Q: What is the target, and where does the binder sit on it?

A: It is a DUF3783 domain-containing protein from Spirochaetaceae, possibly just one domain of it. The site spans helices, strands and loops, mixing hydrophobic patches with charged side chains. All structures and binding effects here are computed, not measured.

Q: Here is the target sequence: MLQELCILKGFSKEIADSAMSSLSEISGEETKTSFAPMTDSMQNRKVEDVLEDLFKGIPGEGKALTEGKRVVFMAVHSKERAVAIMRSVKSVSVNPHEIIFAMVTETALKWTVGHYIDHLAEEHEYMKTHNPAQDPDMKKV

And here is the starting minibinder, 87 residues long: MLEEFKRELEEVRATNDPTLQLEFLFFAGIKFLVSDADDETAKEYLRLGVKVFEEIEEEQGDLVSEDDLYDVSATFYSVYFKLKKRQ

Modelled complex:
């Protein structure tokens, strides 16, 4: 059984439930995707510790962060699942380009959740003002 | 992984369909992010992918959706920033 986990910040429960419904229409029985709200207590915890708790079914303590910048952390095993989740969340959301989608990567595991979100927000603002075809830093890689 | 990417890119380029090319670049970028692709793969993705993106935007920009262009652009930057953090 493949387990997938998404941590959502800035989404109401209603929108999160709608995204889950949209995703379930394309998911097989062998894949189980959990949508968990990001809570205020998570911000000072490492990403890896939060993920470990959530995979064990231990919910986050504290208040869900349902306002502000919208962030979706995706702990998935394939590109197809990441794309399906992104499309599902976008399909039920206004202004979908304002949503920050992030893959949980090995580098991210060592950061606190709050620090990593601040970092993603900075990167998101950078890309909104740059075109990769005309970005000299992108061409120098 | 890198040789497969190059082969698949050549195949999708041969279709002359800019929407299929953007879709391929999007899926490839997501694949490399999910699989935590090494620096050589990430660099080559950006080098080849951005060149293709530029050609499409300049020559066939009116034939593709702005949403596809945005999604591919965002994916390039996600790969780029991941690469920079490792250096």
């Amino acid at each position: 059984m493949l387990q997938e986990l998404c941590i959502l910040k800035g989404f109401s429960k209603e929108i999160a439930d709608s995204a889950m419904s949209s995703l379930s229409e394309i998911s097989g029985e062998e894949t189980k995707t959990s949508f968990a709200p990001m809570t205020d207590s998570m911000q000072n915890r490492k990403v890896e510790d939060v993920l470990e708790d959530l995979f064990k079914g231990i919910p986050g303590e504290g208040k869900a962060l349902t306002e502000g910048k919208r962030v979706v952390f995706m702990a998935v095993h394939s590109k197809e699942r990441a794309v399906a989740i992104m499309r599902s969340v976008k399909s039920v959301s206004v202004n979908p380009h304002e949503i920050i989608f992030a893959m949980v990567t090995e580098t991210a595991l060592k950061w606190t959740v709050g620090h990593y979100i601040d970092h993603l927000a900075e990167e998101h603002e950078y890309m909104k003002t740059h075109n990769p075809a005309q970005d000299p830093d992108m061409k120098k890689v | 992984m890198l040789e497969e990417f190059k082969r698949e890119l050549e195949e999708v380029r041969a279709t002359n369909d800019p929407t299929l090319q953007l879709e391929f670049l999007f899926f490839a970028g997501i694949k490399f992010l999910v699989s935590d692709a090494d620096d050589e793969t990430a660099k080559e993705y950006l080098r080849l992918g951005v060149k293709v993106f530029e050609e499409i935007e300049e020559e066939q920009g009116d034939l593709v959706s702005e949403d596809d262009l945005y999604d591919v652009s965002a994916t390039f930057y996600s790969v780029y920033f991941k690469l920079k953090k490792r250096q």

How do they meet?

A: Binder helix 2 lies against target K79, V83 and M103. Helices 3 and 4 share the target's C-terminal stretch around P132 and M138, and helix 4 also reaches target K90, H97 and E123. Each mutant is made from the best design so far, the template, and compared with it.

Q: What does Y80V do in binder helix 4?

A: It is predicted to be very damaging. Y80 rests against target D137, M138 and V141, and with valine no reliable complex emerges. The short, branched side chain probably cannot fill that space, and it also suits helices less well.

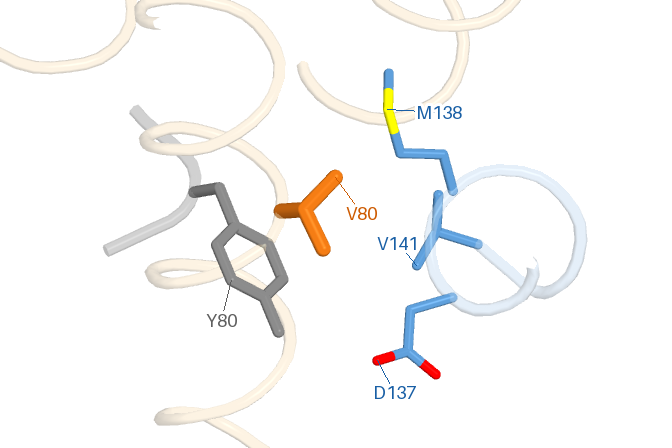
Y80V beside target D137, M138 and V141, with the old side chain gray, the new one orange and target residues blue. Throughout, dashed lines are the polar contacts of just the one model drawn; the text follows the consensus of the predictions, so the two can differ.

Q: And F26Y, in helix 2?

A: This mutant scores far below the template. F26 touches target V83 and M86, whereas the tyrosine version cannot be placed with confidence. Its added hydroxyl may be hard to bury against that hydrophobic patch.

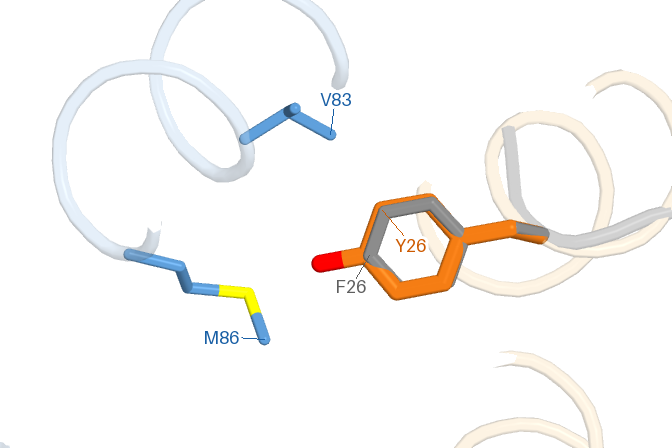
F26Y laid onto the earlier pose, with target V83 and M86.

Q: What about E54V, in helix 3?

A: It is predicted to be damaging. Valine keeps the contact with target A133 but cannot form glutamate's salt bridge to target K139, a likely part of the cost. Binder F53 also loses touch with A133.

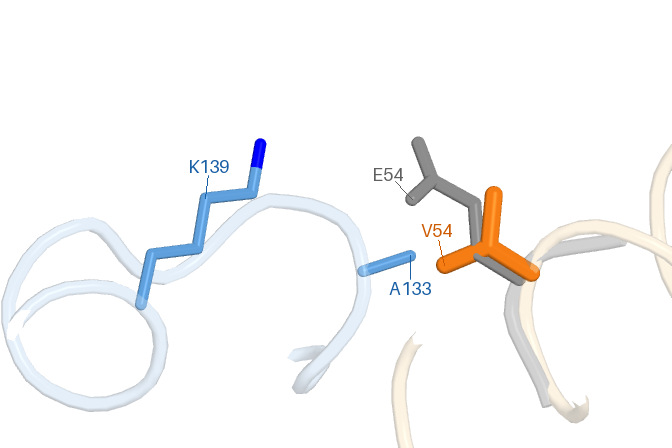
E54V with target A133 and K139.

Q: How does L33F/D71F fare, across helices 2 and 4?

A: It scores far below the template. L33 only grazes target M103 and T105, while D71 forms a salt bridge with target K90. The mutant has no dependable pose, so added bulk and lost charge both remain possible causes.

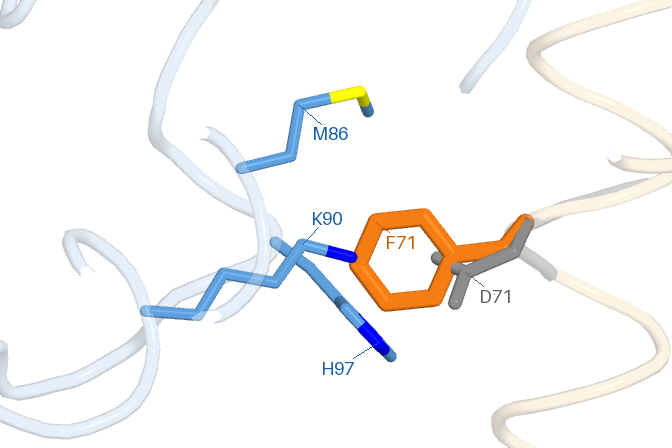
D71F laid onto the earlier pose, with target M86, K90 and H97.

Q: And K31N/D71P, in the same helices?

A: The pair is predicted to be severely damaging. Asparagine removes a positive charge close to target K79, but proline removes the partner of target K90 and may distort helix 4. With no trustworthy placement and two mutations, the blame cannot be divided.

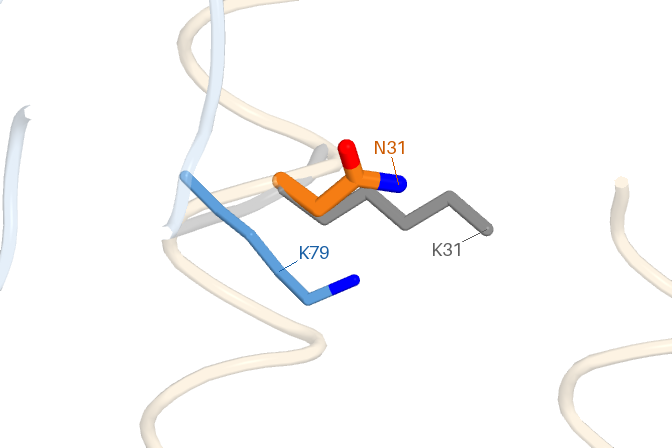
K31N laid onto the earlier pose, with target K79.

Q: What happens with F26M?

A: It scores above the template and replaces it. Methionine keeps the contact with target V83 but gives up M86, and binder E23 gains a salt bridge to target R87. Binder I30 and Y77 lose their packing against target V83 and D135, respectively. A flexible, nonpolar side chain may let helix 2 settle more comfortably than either aromatic ring does.

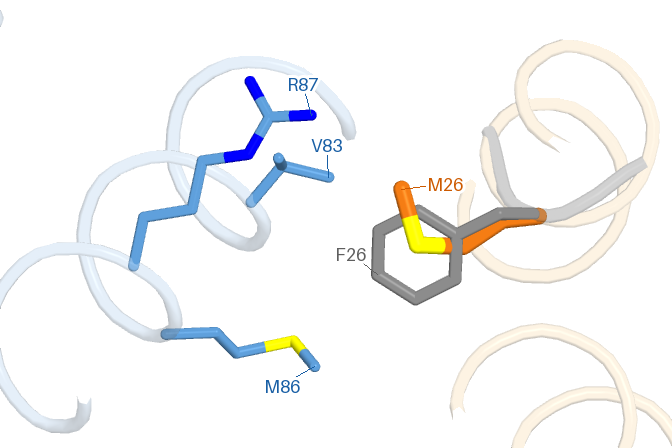
F26M with target V83, M86 and R87.

Q: What about S35H/K85R, in helices 2 and 4?

A: This is predicted to be advantageous, and both mutations join the template. H35 brushes target H77, where serine has no lasting contact. R85 keeps lysine's salt bridge to target E123 and trades target H119 for W111 and Y116, hydrogen bonding to the latter. Binder V34 also gains target V76, and binder D36 bonds to the backbone of target E106. Arginine's flat, charged tip suits aromatic neighbors, but neither mutation can be credited alone.

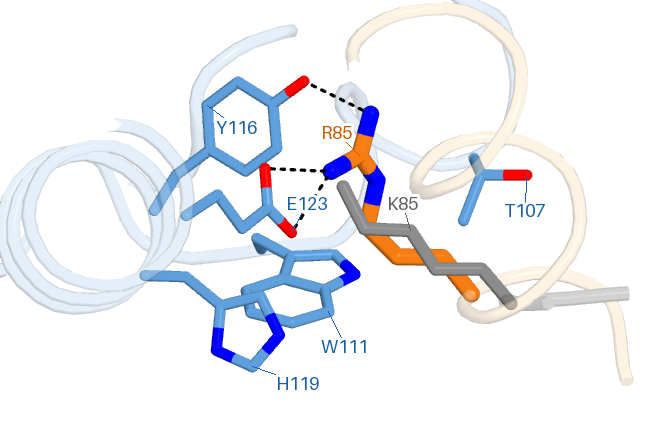
K85R with target T107, W111, Y116, H119 and E123.

Q: How does Y80F compare?

A: It is predicted to be tolerated, and the template keeps tyrosine. Phenylalanine covers the same target residues, D137, M138 and V141, suggesting that the hydroxyl adds little.

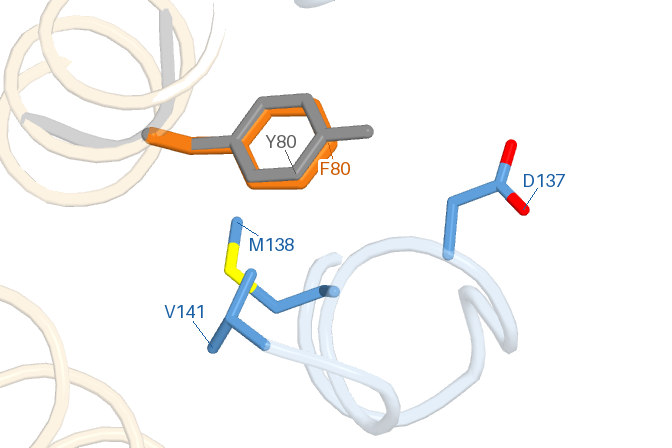
Y80F with target D137, M138 and V141.

Q: And K31L/D36L, in helix 2 and the following loop?

A: It scores far below the template. Both mutations remove like-charge pairings, but L31 hardly reaches target K79, and L36 touches target E106 without aspartate's hydrogen bond to its backbone. Binder L33 also loses target M103, and binder V34 loses target V76 and H77. These losses probably outweigh any relief from repulsion.

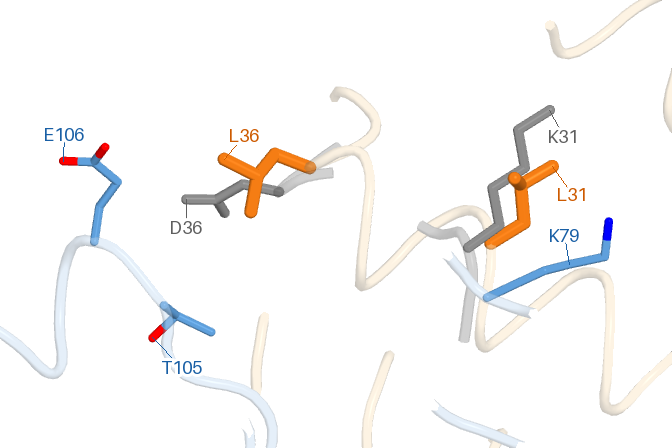
K31L/D36L with target K79, T105 and E106.

Q: What does Y77F do in helix 4?

A: It is predicted to be damaging. The ring still nestles among target Y126, M127, H130, P132 and M138, and even adds packing with N131 and D135. However, the hydrogen bond to D135 is gone, and extra packing apparently cannot replace it.

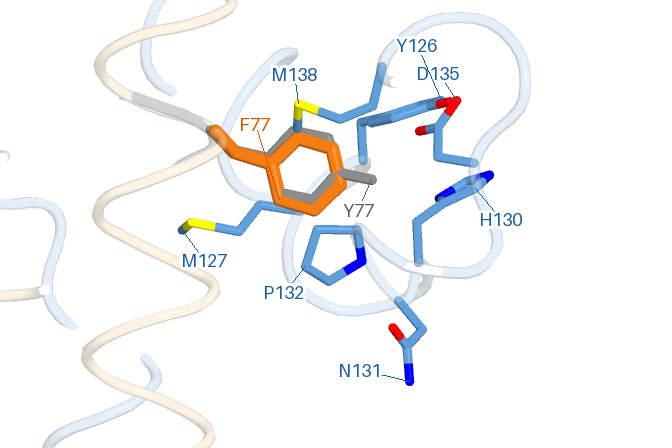
Y77F with target Y126, M127, H130, N131, P132, D135 and M138.

Q: And K82E, further along that helix?

A: This mutant scores above the template and takes its place. Lysine merely leans on target T105, whereas glutamate touches and hydrogen bonds to both T105 and T107. A carboxylate readily accepts bonds from threonine hydroxyls, which plausibly explains the gain. Binder I30 also picks up target M103, and binder D36 settles against target T105 and E106.

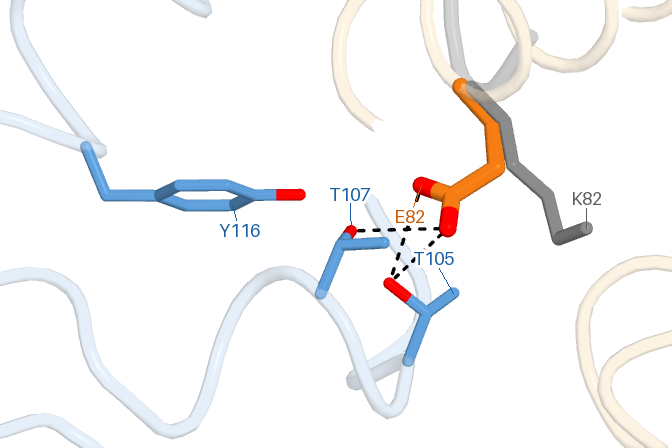
K82E with target T105, T107 and Y116.

Q: What comes of R85P?

A: It is predicted to be highly damaging. Proline holds none of arginine's contacts with target W111, Y116 and E123. Binder E82 and D36 also lose packing against target T107 and T105, respectively, so the disturbance seems to spread beyond the end of helix 4.

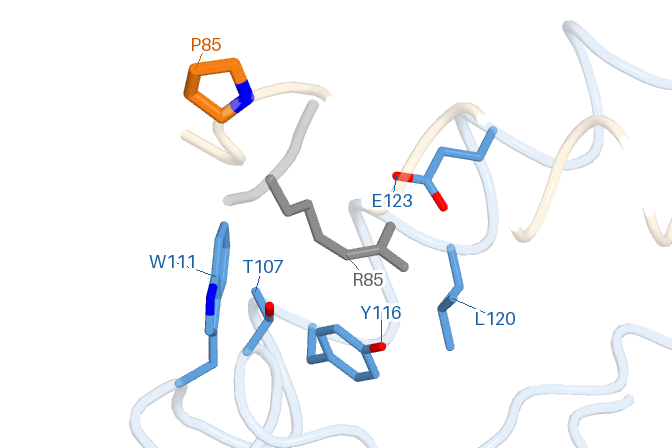
R85P with target T107, W111, Y116, L120 and E123.

Q: How about Y80L?

A: It scores about level with the template and is not carried forward. Leucine keeps target D137 and M138 but misses V141, while binder K84 gains a salt bridge to D137 and binder F76 reaches M138. Taken with valine and phenylalanine, this suggests that position 80 needs hydrophobic reach more than a ring.

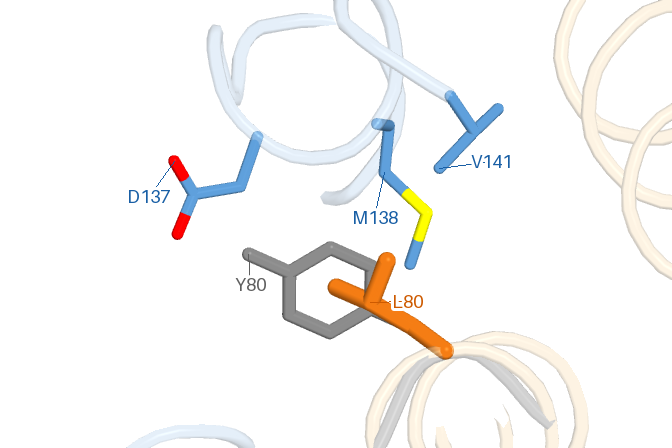
Y80L with target D137, M138 and V141.

Q: What does D71P do by itself?

A: It scores below the template. The salt bridge to target K90 disappears, as do the links from binder D67 to target H97, E23 to target R87, and F27 to target E80. Proline cannot donate a backbone hydrogen bond, so helix strain may add to the cost of the lost charge.

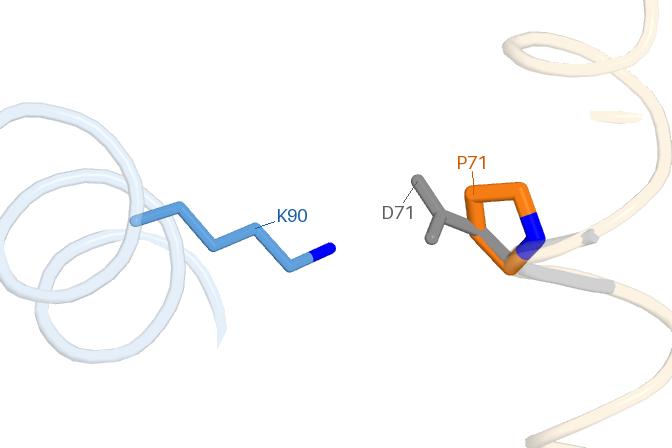
D71P with target K90.

Q: And F76Q, also in helix 4?

A: It is predicted to be tolerated, leaving the template unchanged. Phenylalanine sits against target P132, while glutamine only skims P132 and M138. Binder E23 loses target R87 and binder V34 loses target M103, though binder Y77 gains target N131. The contacts do not explain why this costs so little.

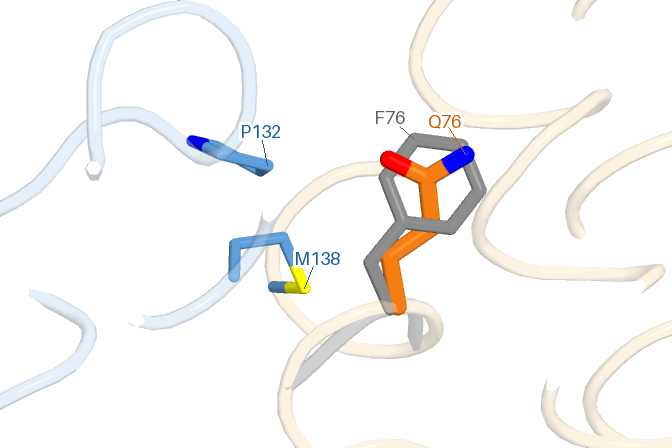
F76Q with target P132 and M138.

Q: What about F27Y/E82H, in helices 2 and 4?

A: The combination is predicted to be damaging. Y27 retains target K79 and V83 but loses E80. H82 touches target T105 without glutamate's hydrogen bonds to T105 and T107, and binder Y70 loses a bond to target H124. The missing bonds are a plausible cause, but the two mutations are not separated.

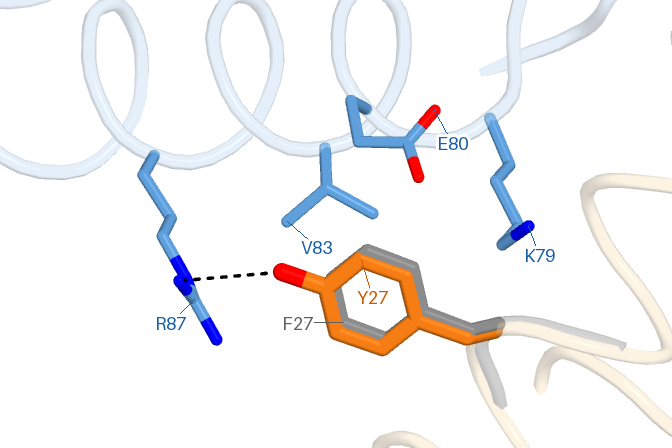
F27Y with target K79, E80, V83 and R87.

Q: How does R85K fare?

A: It scores about the same as the template, which retains arginine. Lysine keeps the salt bridge to target E123 and touches target W111, Y116 and H119, though the hydrogen bond to Y116 goes. Either long, positive side chain seems to serve, which cautions against crediting arginine for the S35H/K85R gain.

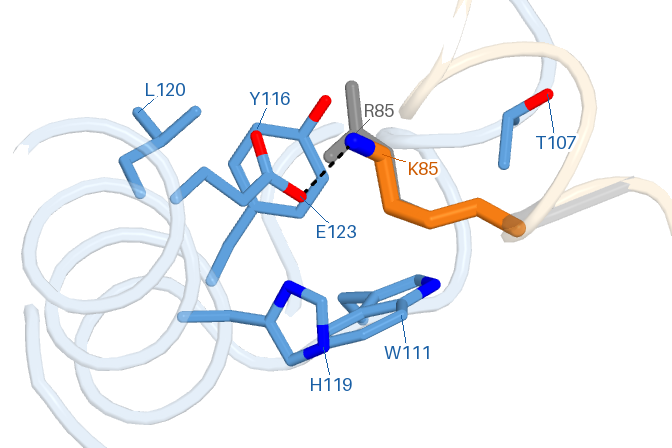
R85K with target T107, W111, Y116, H119, L120 and E123.

Q: Which design is best overall?

A: F26M/S35H/K82E/K85R scores far above the start, with a confidently predicted interface. Its sequence is: MLEEFKRELEEVRATNDPTLQLEFLMFAGIKFLVHDADDETAKEYLRLGVKVFEEIEEEQGDLVSEDDLYDVSATFYSVYFELKRRQ

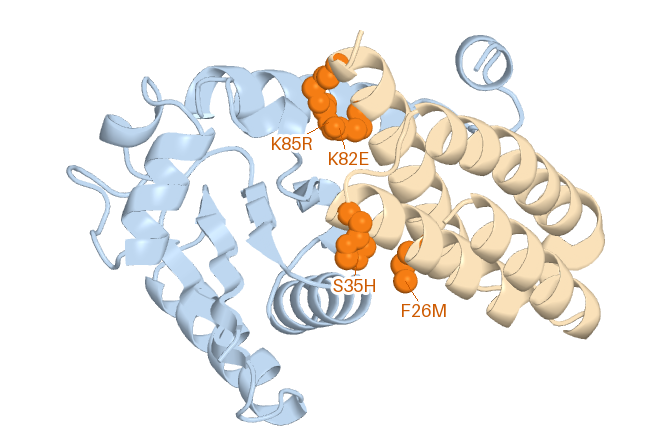
The final complex, with the target pale blue, the binder pale orange and the side chains of F26M/S35H/K82E/K85R as orange spheres.

Q: So what does this target want from a binder?

A: On helix 4, the predictions favor tyrosine at 77 to bond with target D135, and a sizeable hydrophobic residue at 80 against target M138. They also favor glutamate at 82 for target T105 and T107, aspartate at 71 for target K90, and arginine or lysine at 85 for target E123. Position 76 appears more forgiving.

Elsewhere, they prefer methionine at 26 against target V83 and glutamate over valine at 54, with binder F27, I30 and V34 supplying the other main hydrophobic contacts of helix 2. They argue against proline at 71 or 85, valine at 80, tyrosine at 26, and replacing K31 and D36 together with leucine, even though both sit near like charges.